Substitutions in a nanobody against a Rho-GAP domain-containing protein

The target is a Rho-GAP domain-containing protein from Euteleostomi.

Target sequence: VWWLALLPHSSKVWVQIHHQASLSGVCMFSLCLQNVFGCDLATLCSHEKTTVPSFVQKCIHAVERRGLDIDGLYRVSGNLAVIQKLRFKADHGKINQRWEDVHVITGALKLFFRELPEPLFPYSHFNKFISMRDLIESLPDPNHDTMRLLFGHLHRFAAPFTSVLFIEYGQDNRMTVQNVAIVFGPTLLRPEMESGNIAMYMVFQNQIVEFILNEYNYLFQ

Starting nanobody, numbered sequentially along the chain: EVKLVESGGGLVQPGGSLRLSCAASGSISIFRIIGWYRQTPGKQRDLVADILGEGWPNYGDSVKGRFTISRDNTKNTVYLQMNSLKPEDTAVYYCYGITLANREYWGQGTQVTVSS

Computed backbone of the complex, before any changes:
């Protein structure tokens, strides 16, 4: 059994060390190939032969089936112990789409993105002279498609209107674009400690997420 | 109101194929999720496959790799291509959808029987 008592994105996946003193550092075991959490996004998608991790797809489908009008969606925290159980099941290829507590599902999804070795917005794609549309079009396929799915999901419940139907999920779930950006800014645009771009990330995290949510249809046509 | 009508069920031998169709009486684009559940006697309905939004398919574990879901917005129809059928795939297959307004719709079901 292999577990890290996990702290945020700076934490490494732990091997149970009582019987494994000869094993080298925790970072090597993030490559154990069987794990969904803590795995490099491109590597995970390559193994699954997809452009969006199956875990992400299943979580988002489950939340969408439960309803986008649930109060505090993505803001309310699910039970951490139950989130860790879901994480364990995901690493063993078993995802229960009938999971009863939606806040556990959203919690596990946030944890998945926080544990990525490189954040969903990759460090190499920040350039202050590139428009957001050009940035998104230049992303590797796993990053692009995962963003398209995730932000499509988020904009459906946080956006104020659609041109076809009047959608008022915000009245029921009380999640605004701003609230979603507060949750997902640090989660998706984690600063690189040694990057000259760290000031841009920290100043604009929330504004970048807000812009993508508000301009989703334009950015992901 | 919107109706979902299944077709394409029937009797097929193990290893065979069937294609189910689900026609919507209105525009299929009103559905945030649309797909298929199945039910064997005495059990709860199980997710077979669905499509989220503009084309993000999801499959139940027991059918992944054998079944393919697709949608044709111009025909307002969702298809389930079922290959390499097994006796355990025998069930009533229901089309279902959840609209942008969080309204849930179910078809009446079509029987699929896999038997020699």
């Amino acid at each position: 059994v292999w577990w890290l008592a996990l702290l945020p994105h700076s934490s490494k996946v732990w091997v149970q060390i009582h019987h494994q003193a000869s094993l080298s550092g925790v970072c090597m075991f993030s490559l154990c190939l069987q794990n969904v959490f803590g795995c490099d996004l491109a590597t995970l998608c390559s193994h699954e032969k997809t452009t969006v991790p199956s875990f992400v797809q299943k979580c988002i489908h489950a939340v969408e089936r439960r309803g986008l009008d649930i109060d505090g969606l993505y803001r309310v925290s699910g039970n951490l112990a139950v989130i860790q159980k879901l994480r364990f099941k995901a690493d063993h290829g078993k995802i229960n789409q009938r999971w009863e507590d939606v806040h556990v599902i959203t919690g596990a999804l946030k944890l998945f993105f926080r544990e990525l070795p490189e954040p969903l917005f990759p460090y190499s794609h920040f350039n202050k002279f590139i428009s957001m549309r050009d940035l998104i079009e230049s992303l590797p396929d796993p990053n692009h498609d995962t963003m398209r799915l995730l932000f499509g999901h988020l904009h459906r419940f946080a956006a104020p209107f659609t041109s076809v139907l009047f959608i008022e999920y915000g009245q029921d779930n009380r999640m605004t674009v701003q609230n979603v950006a507060i949750v997902f800014g640090p989660t998706l645009l984690r600063p690189e400690m040694e990057s000259g771009n760290i000031a841009m990330y920290m100043v604009f995290q929330n504004q970048i997420v807000e812009f993508i949510l508000n301009e989703y249809n334009y950015l992901f046509q | 109101e919107v109706k979902l009508v299944e077709s394409g069920g029937g009797l097929v031998q193990p290893g065979g194929s069937l294609r189910l169709s689900c026609a919507a009486s209105g525009s299929i684009s009103i559905f945030r999720i649309i797909g298929w559940y199945r039910q064997t006697p005495g059990k709860q309905r199980d997710l077979v496959a669905d499509i989220l939004g503009e084309g993000w398919p999801n499959y139940g574990d027991s059918v992944k790799g054998r079944f393919t879901i697709s949608r044709d917005n111009t025909k307002n129809t969702v298809y389930l291509q079922m290959n390499s059928l097994k006796p355990e795939d025998t069930a009533v297959y229901y089309c279902y959808g959840i609209t942008l307004a969080n309204r849930e719709y179910w078809g009446q079901g079509t029987q699929v029987t896999v038997s020699s």

Nothing here is measured in a lab: every structure and every effect on binding is a computed prediction.

Step 1 changes the binder's tyrosine 96 to threonine in CDR3. The variant is predicted to be a better binder than the starting design. Tyr96 has no steady contact, whereas Thr96 lies against target Arg65 and hydrogen bonds to it, probably because the shorter side chain places its hydroxyl better. Arg65 also switches its salt bridge from binder Asp50 to Glu104. Thr96 is carried forward.

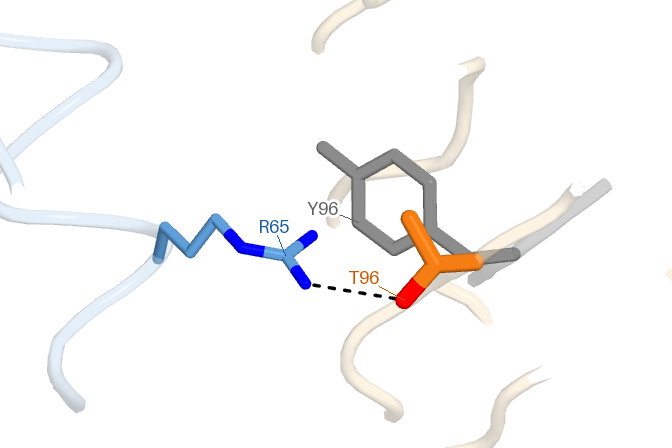
Tyrosine 96 to threonine beside target Arg65, with the old side chain gray, the new one orange and the target blue. Throughout, dashed lines are the polar contacts of just the one model drawn; the text goes by what most predictions agree on, which may be fewer bonds.

Step 2 combines proline 57 to methionine and asparagine 58 to phenylalanine in CDR2 with alanine 101 to histidine in CDR3. The predicted affinity exceeds that of the best design so far. Asn58 rests on target Lys58 and His61, while Phe58 covers target Gln57 and His61, a plausible partner for an aromatic ring. His101 reaches target Ile167, which alanine only grazes, and position 57 stays peripheral. Binder Asp50 also regains its salt bridge. All three substitutions are kept, though none can be credited alone.

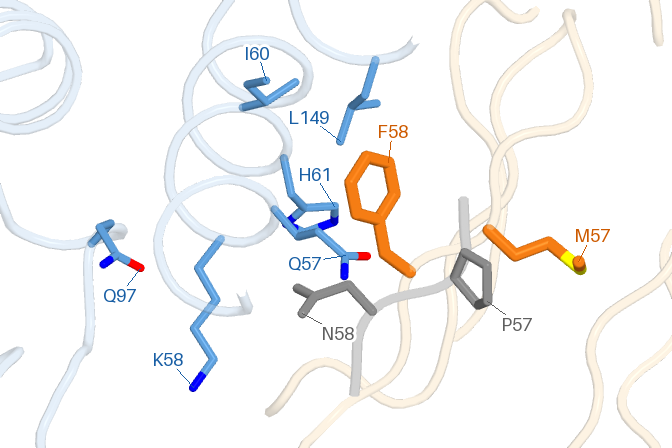
Asparagine 58 to phenylalanine and proline 57 to methionine, near target Gln57, Lys58 and His61.

Step 3 changes glutamate 54 to arginine in CDR2. Its modelled binding is judged worse than that of the best design so far. Glu54 forms a salt bridge with target Arg156. Arg54 instead hydrogen bonds to target His155 and Asn217 and leans on Tyr216. These new contacts apparently do not repay losing a charge pair and bringing two positive charges near each other. Glu54 stays.

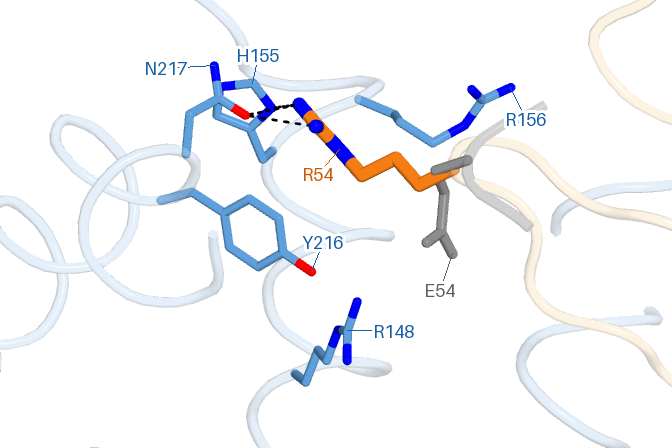
Glutamate 54 to arginine, with target His155, Arg156, Tyr216 and Asn217.

Step 4 pairs serine 29 to threonine in CDR1 with phenylalanine 58 to serine in CDR2. The prediction is a large loss of binding. Beforehand, Ser29 only brushes target Leu165, while Phe58 covers target Gln57 and His61. Losing the ring is a reasonable suspect, but the variant cannot be placed reliably on the target and the two effects cannot be separated. Neither substitution is kept.

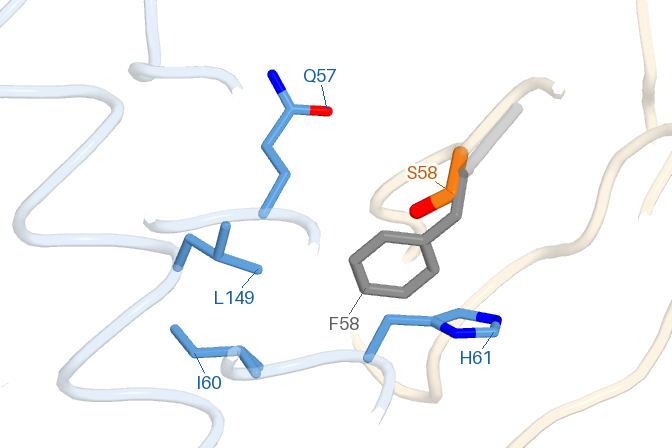
Phenylalanine 58 to serine, with target Gln57, Ile60, His61 and Leu149.

Step 5 changes arginine 32 to leucine in CDR1. The predicted outcome is a loss of affinity. Arg32 forms a salt bridge with target Glu64, hydrogen bonds to that residue's backbone and to target Tyr169, and lies along Leu68 and Arg156. Leucine still fits against target Glu64, Leu68 and Arg156 but makes none of those polar bonds, which suggests that filling the space is not enough. Arg32 stays.

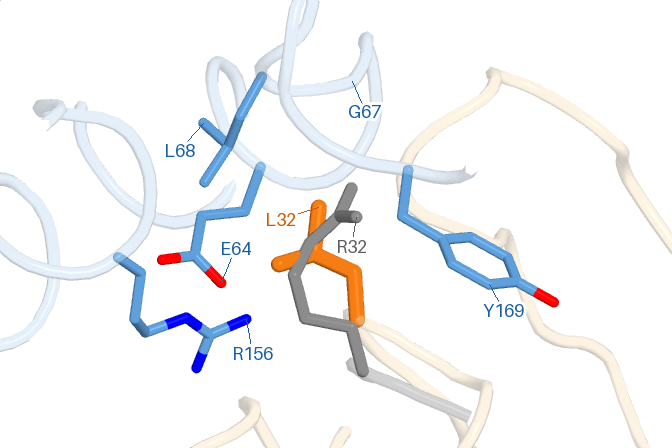
Arginine 32 to leucine, among target Glu64, Leu68, Arg156 and Tyr169.

Step 6 combines arginine 32 to leucine with two CDR3 substitutions, glycine 97 to tryptophan and asparagine 102 to phenylalanine. With these in place, binding is expected to be far weaker than for the best design so far. No dependable arrangement emerges, so only the old contacts are known. Besides giving up the Arg32 bonds, the variant removes the amide of Asn102, a residue that hydrogen bonds to target Asp69, and adds bulk where Gly97 skims target Arg65. Any of these could contribute, and all are dropped.

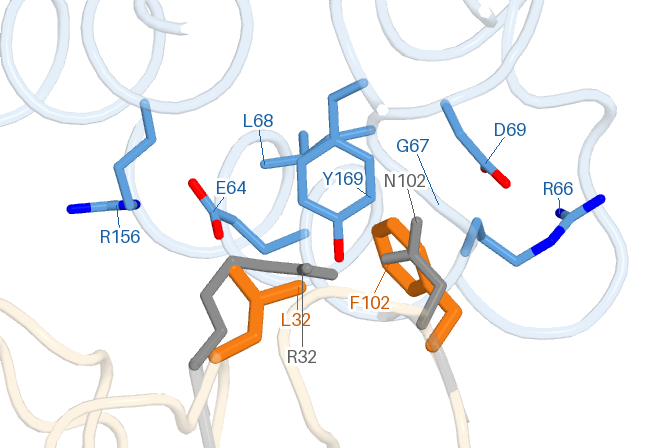
Asparagine 102 to phenylalanine and arginine 32 to leucine, with target Glu64, Leu68, Asp69 and Tyr169.

Step 7 changes glutamate 54 to aspartate in CDR2 and isoleucine 98 to valine in CDR3. In the prediction, this looks like a better binder than the best design so far. Each side chain loses one carbon and keeps its role: Asp54 pairs with target Arg156, and Val98 sits on target Arg65. Elsewhere, binder Ser29, Leu100 and Asn102 gain contacts with target Val164, Phe161 and Gly67 respectively, while His101 leaves target Ile167. The shorter residues may let the loops settle better, though their shares are unknown. Both are carried forward.

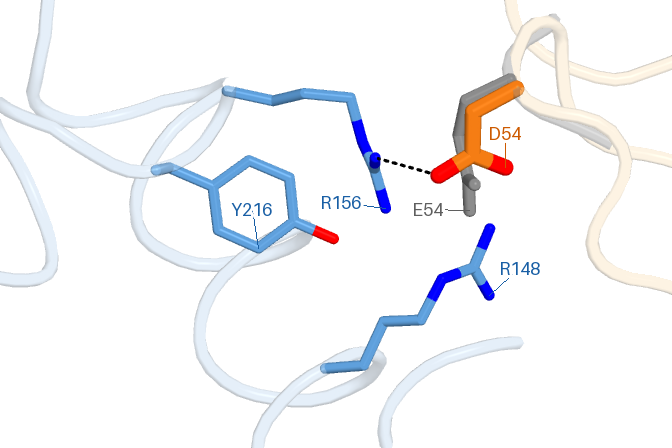
Glutamate 54 to aspartate, with target Arg148, Arg156 and Tyr216.

Step 8 changes aspartate 54 to threonine. The computed affinity trails that of the best design so far. The salt bridge to target Arg156 disappears, Thr54 finds no steady partner, and the three contacts gained in step 7 are lost. Together with the arginine result, this points to a need for negative charge here. Asp54 stays.

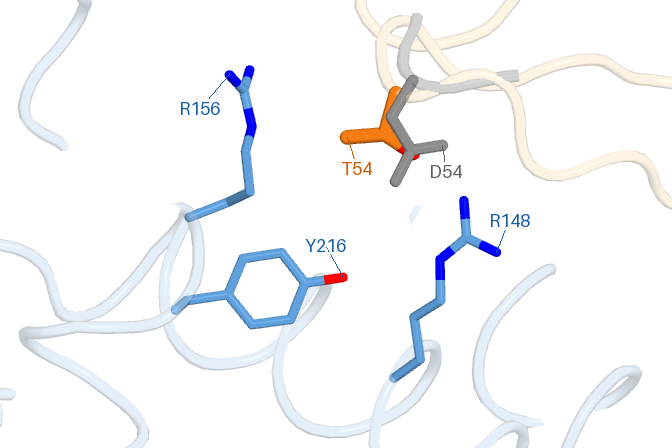
Aspartate 54 to threonine, with target Arg148, Arg156 and Tyr216.

Step 9 combines arginine 32 to valine in CDR1 with valine 98 to glutamate and leucine 100 to glutamine in CDR3. Compared with the best design so far, predicted binding is much worse. Of the Arg32 contacts, Val32 retains only target Leu68. Glu98 touches target Arg65 without forming the salt bridge one might expect. Leu100 nestles against target Phe161, Ser163 and Ile167, with a backbone hydrogen bond to Tyr169, whereas polar Gln100 has no lasting contact with this largely hydrophobic patch. Weakening two sites at once may explain the size of the loss. Nothing is kept.

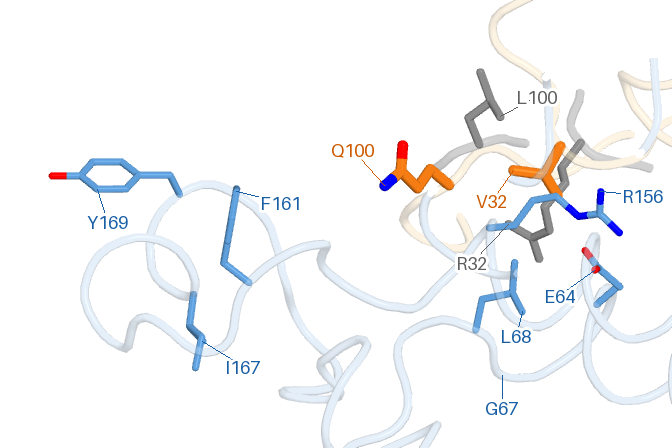
Arginine 32 to valine and leucine 100 to glutamine, with target Glu64, Leu68, Phe161, Ile167 and Tyr169.

Step 10 changes isoleucine 33 to alanine in CDR1. The computed call on binding is a loss. Ile33 presses against target Arg65, which alanine hardly reaches, and binder Ser29, Arg32 and Leu100 each lose a contact too. Arginine has a hydrocarbon stem as well as a charged tip, and a larger nonpolar neighbor probably helps bury it. Ile33 stays.

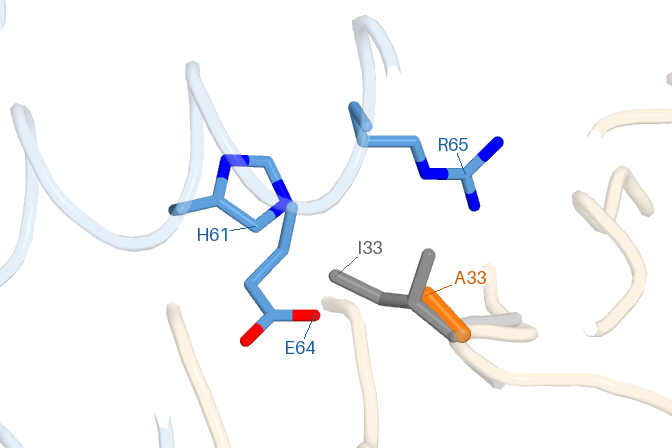
Isoleucine 33 to alanine, with target His61, Glu64 and Arg65.

Step 11 changes arginine 32 to tyrosine, aspartate 50 to glutamine and threonine 96 to glutamate, one in each CDR. The predicted result is a large drop in affinity. In the best design so far, Arg32 pairs with target Glu64, Asp50 bonds to target His61 and Arg65, and Thr96 hydrogen bonds to Arg65. The variant's placement is too uncertain to read new contacts, but removing two salt bridges to one helix is a plausible cause. All three are discarded.

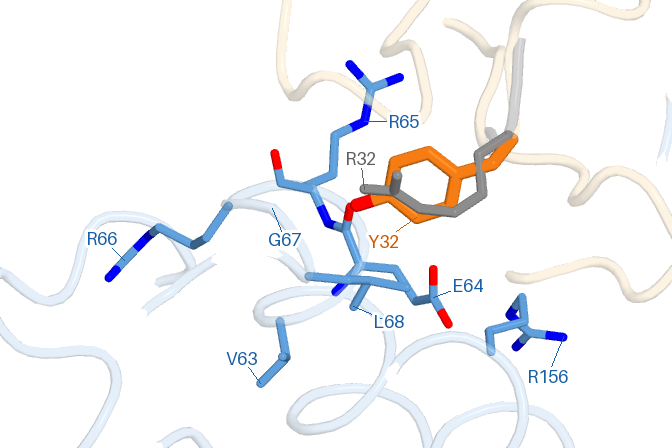
Arginine 32 to tyrosine, laid onto the earlier design's pose, with target Glu64, Arg65, Leu68 and Arg156.

Step 12 combines aspartate 54 to glutamate and methionine 57 to isoleucine in CDR2 with asparagine 102 to threonine in CDR3. With these, modelled binding is weaker than for the best design so far. Position 54 keeps its salt bridge, and position 57 still just grazes target Gln57. The clearest local change is at 102: asparagine hydrogen bonds to target Asp69 and the Leu68 backbone, while threonine only skims that loop. Its shorter reach may matter, but Glu54 also undoes part of step 7, so the cause remains open. None is kept.

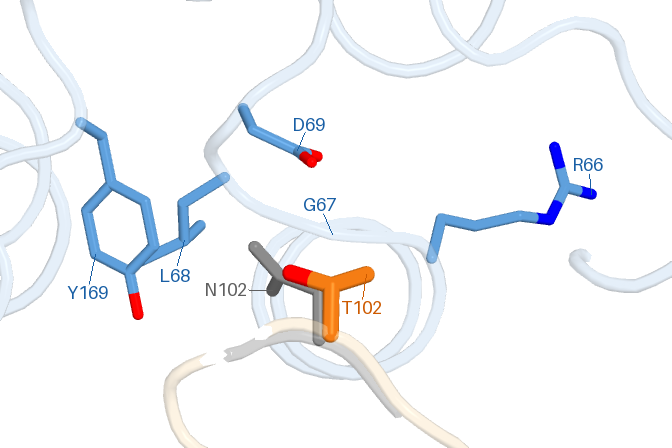
Asparagine 102 to threonine, with target Gly67, Leu68, Asp69 and Tyr169.

Step 13 changes leucine 100 to tyrosine in CDR3. The variant is predicted to bind neither better nor worse than the best design so far. Tyrosine touches the same target residues, Phe161, Ser163 and Ile167, and preserves the backbone hydrogen bond to Tyr169. The patch seems to accept either an aliphatic or an aromatic surface. Leu100 stays.

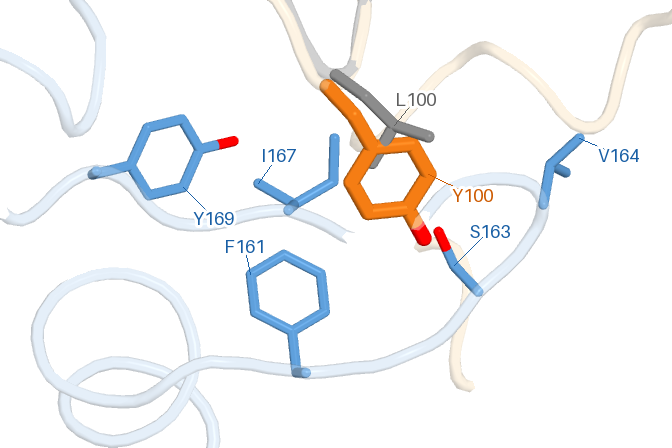
Leucine 100 to tyrosine, with target Phe161, Ser163, Ile167 and Tyr169.

Step 14 changes threonine 96 to tyrosine, leucine 100 to phenylalanine and asparagine 102 to serine, all in CDR3. The expected affinity falls far below that of the best design so far. Tyr96 touches target Arg65 without threonine's hydrogen bonds, and Ser102 loses the bonds to target Leu68 and Asp69. Phe100 keeps most of leucine's contacts, so positions 96 and 102 are the likelier causes, although neither is isolated here. The set is dropped.

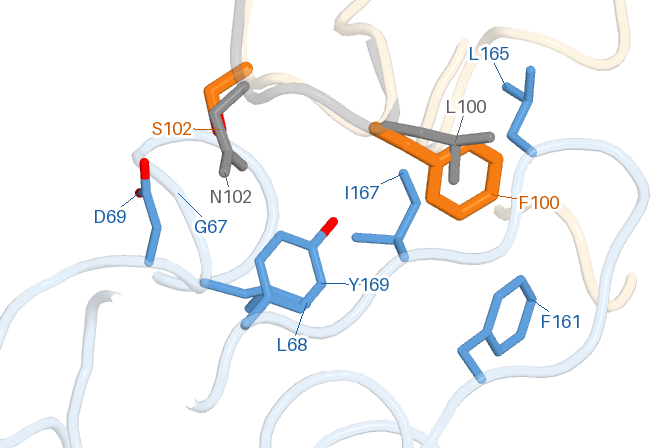
Leucine 100 to phenylalanine and asparagine 102 to serine, with target Leu68, Asp69, Phe161 and Ile167.

Step 15 changes isoleucine 34 to leucine in CDR1. Its predicted binding is about equivalent to that of the best design so far. Both residues make only glancing contact with target Arg65, so the interface probably registers little difference. Ile34 stays.

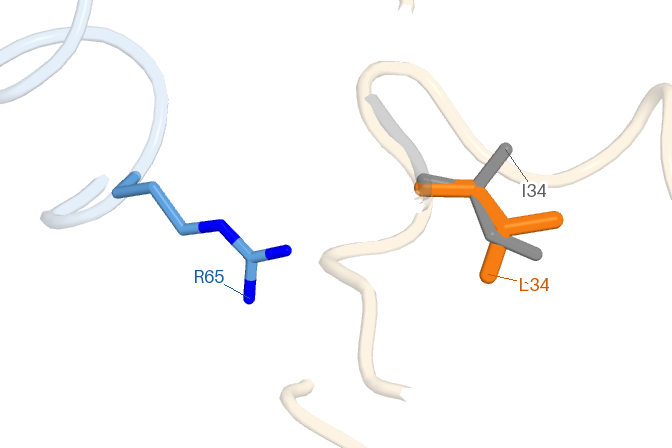
Isoleucine 34 to leucine, near target Arg65.

The best design overall is the one from step 7, which is predicted to bind far better than the start and has a confidently modelled interface. It carries Asp54, Met57, Phe58, Thr96, Val98 and His101.

Final sequence: EVKLVESGGGLVQPGGSLRLSCAASGSISIFRIIGWYRQTPGKQRDLVADILGDGWMFYGDSVKGRFTISRDNTKNTVYLQMNSLKPEDTAVYYCTGVTLHNREYWGQGTQVTVSS

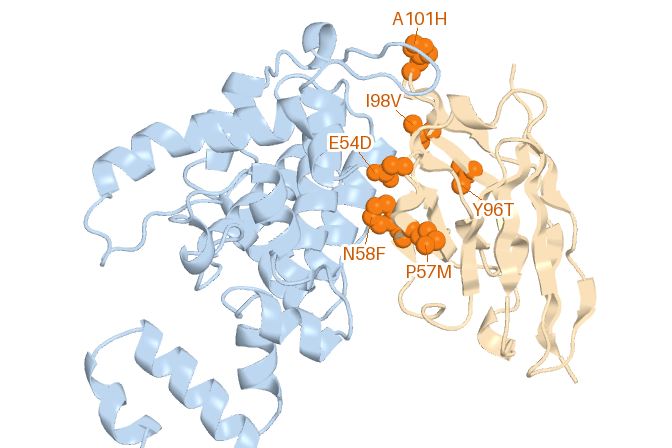
The whole final complex, with the target pale blue, the binder pale orange and side chains that differ from the start as orange spheres.

The predictions favor a binder that surrounds the target helix bearing His61, Glu64 and Arg65. On the binder, that means arginine at 32 for target Glu64, and a hydrogen-bonding threonine at 96 with nonpolar side chains at 33 and 98 around target Arg65. Binder Asp50 and an aromatic residue at 58 complete this face, though the evidence for 50, 58 and 98 comes only from combined substitutions.

Around that core, they favor an acid at 54 for target Arg156, leucine or tyrosine at 100 for the target's Phe161 and Ile167 patch, and probably asparagine at 102 for the target loop at Asp69. They disfavor removing or reversing the charge at 54, trading Arg32 for a hydrophobic residue and shrinking Ile33. Serine at 58, glutamine at 100 and replacements for Asn102 appear only in combinations predicted to weaken binding, so they too deserve caution.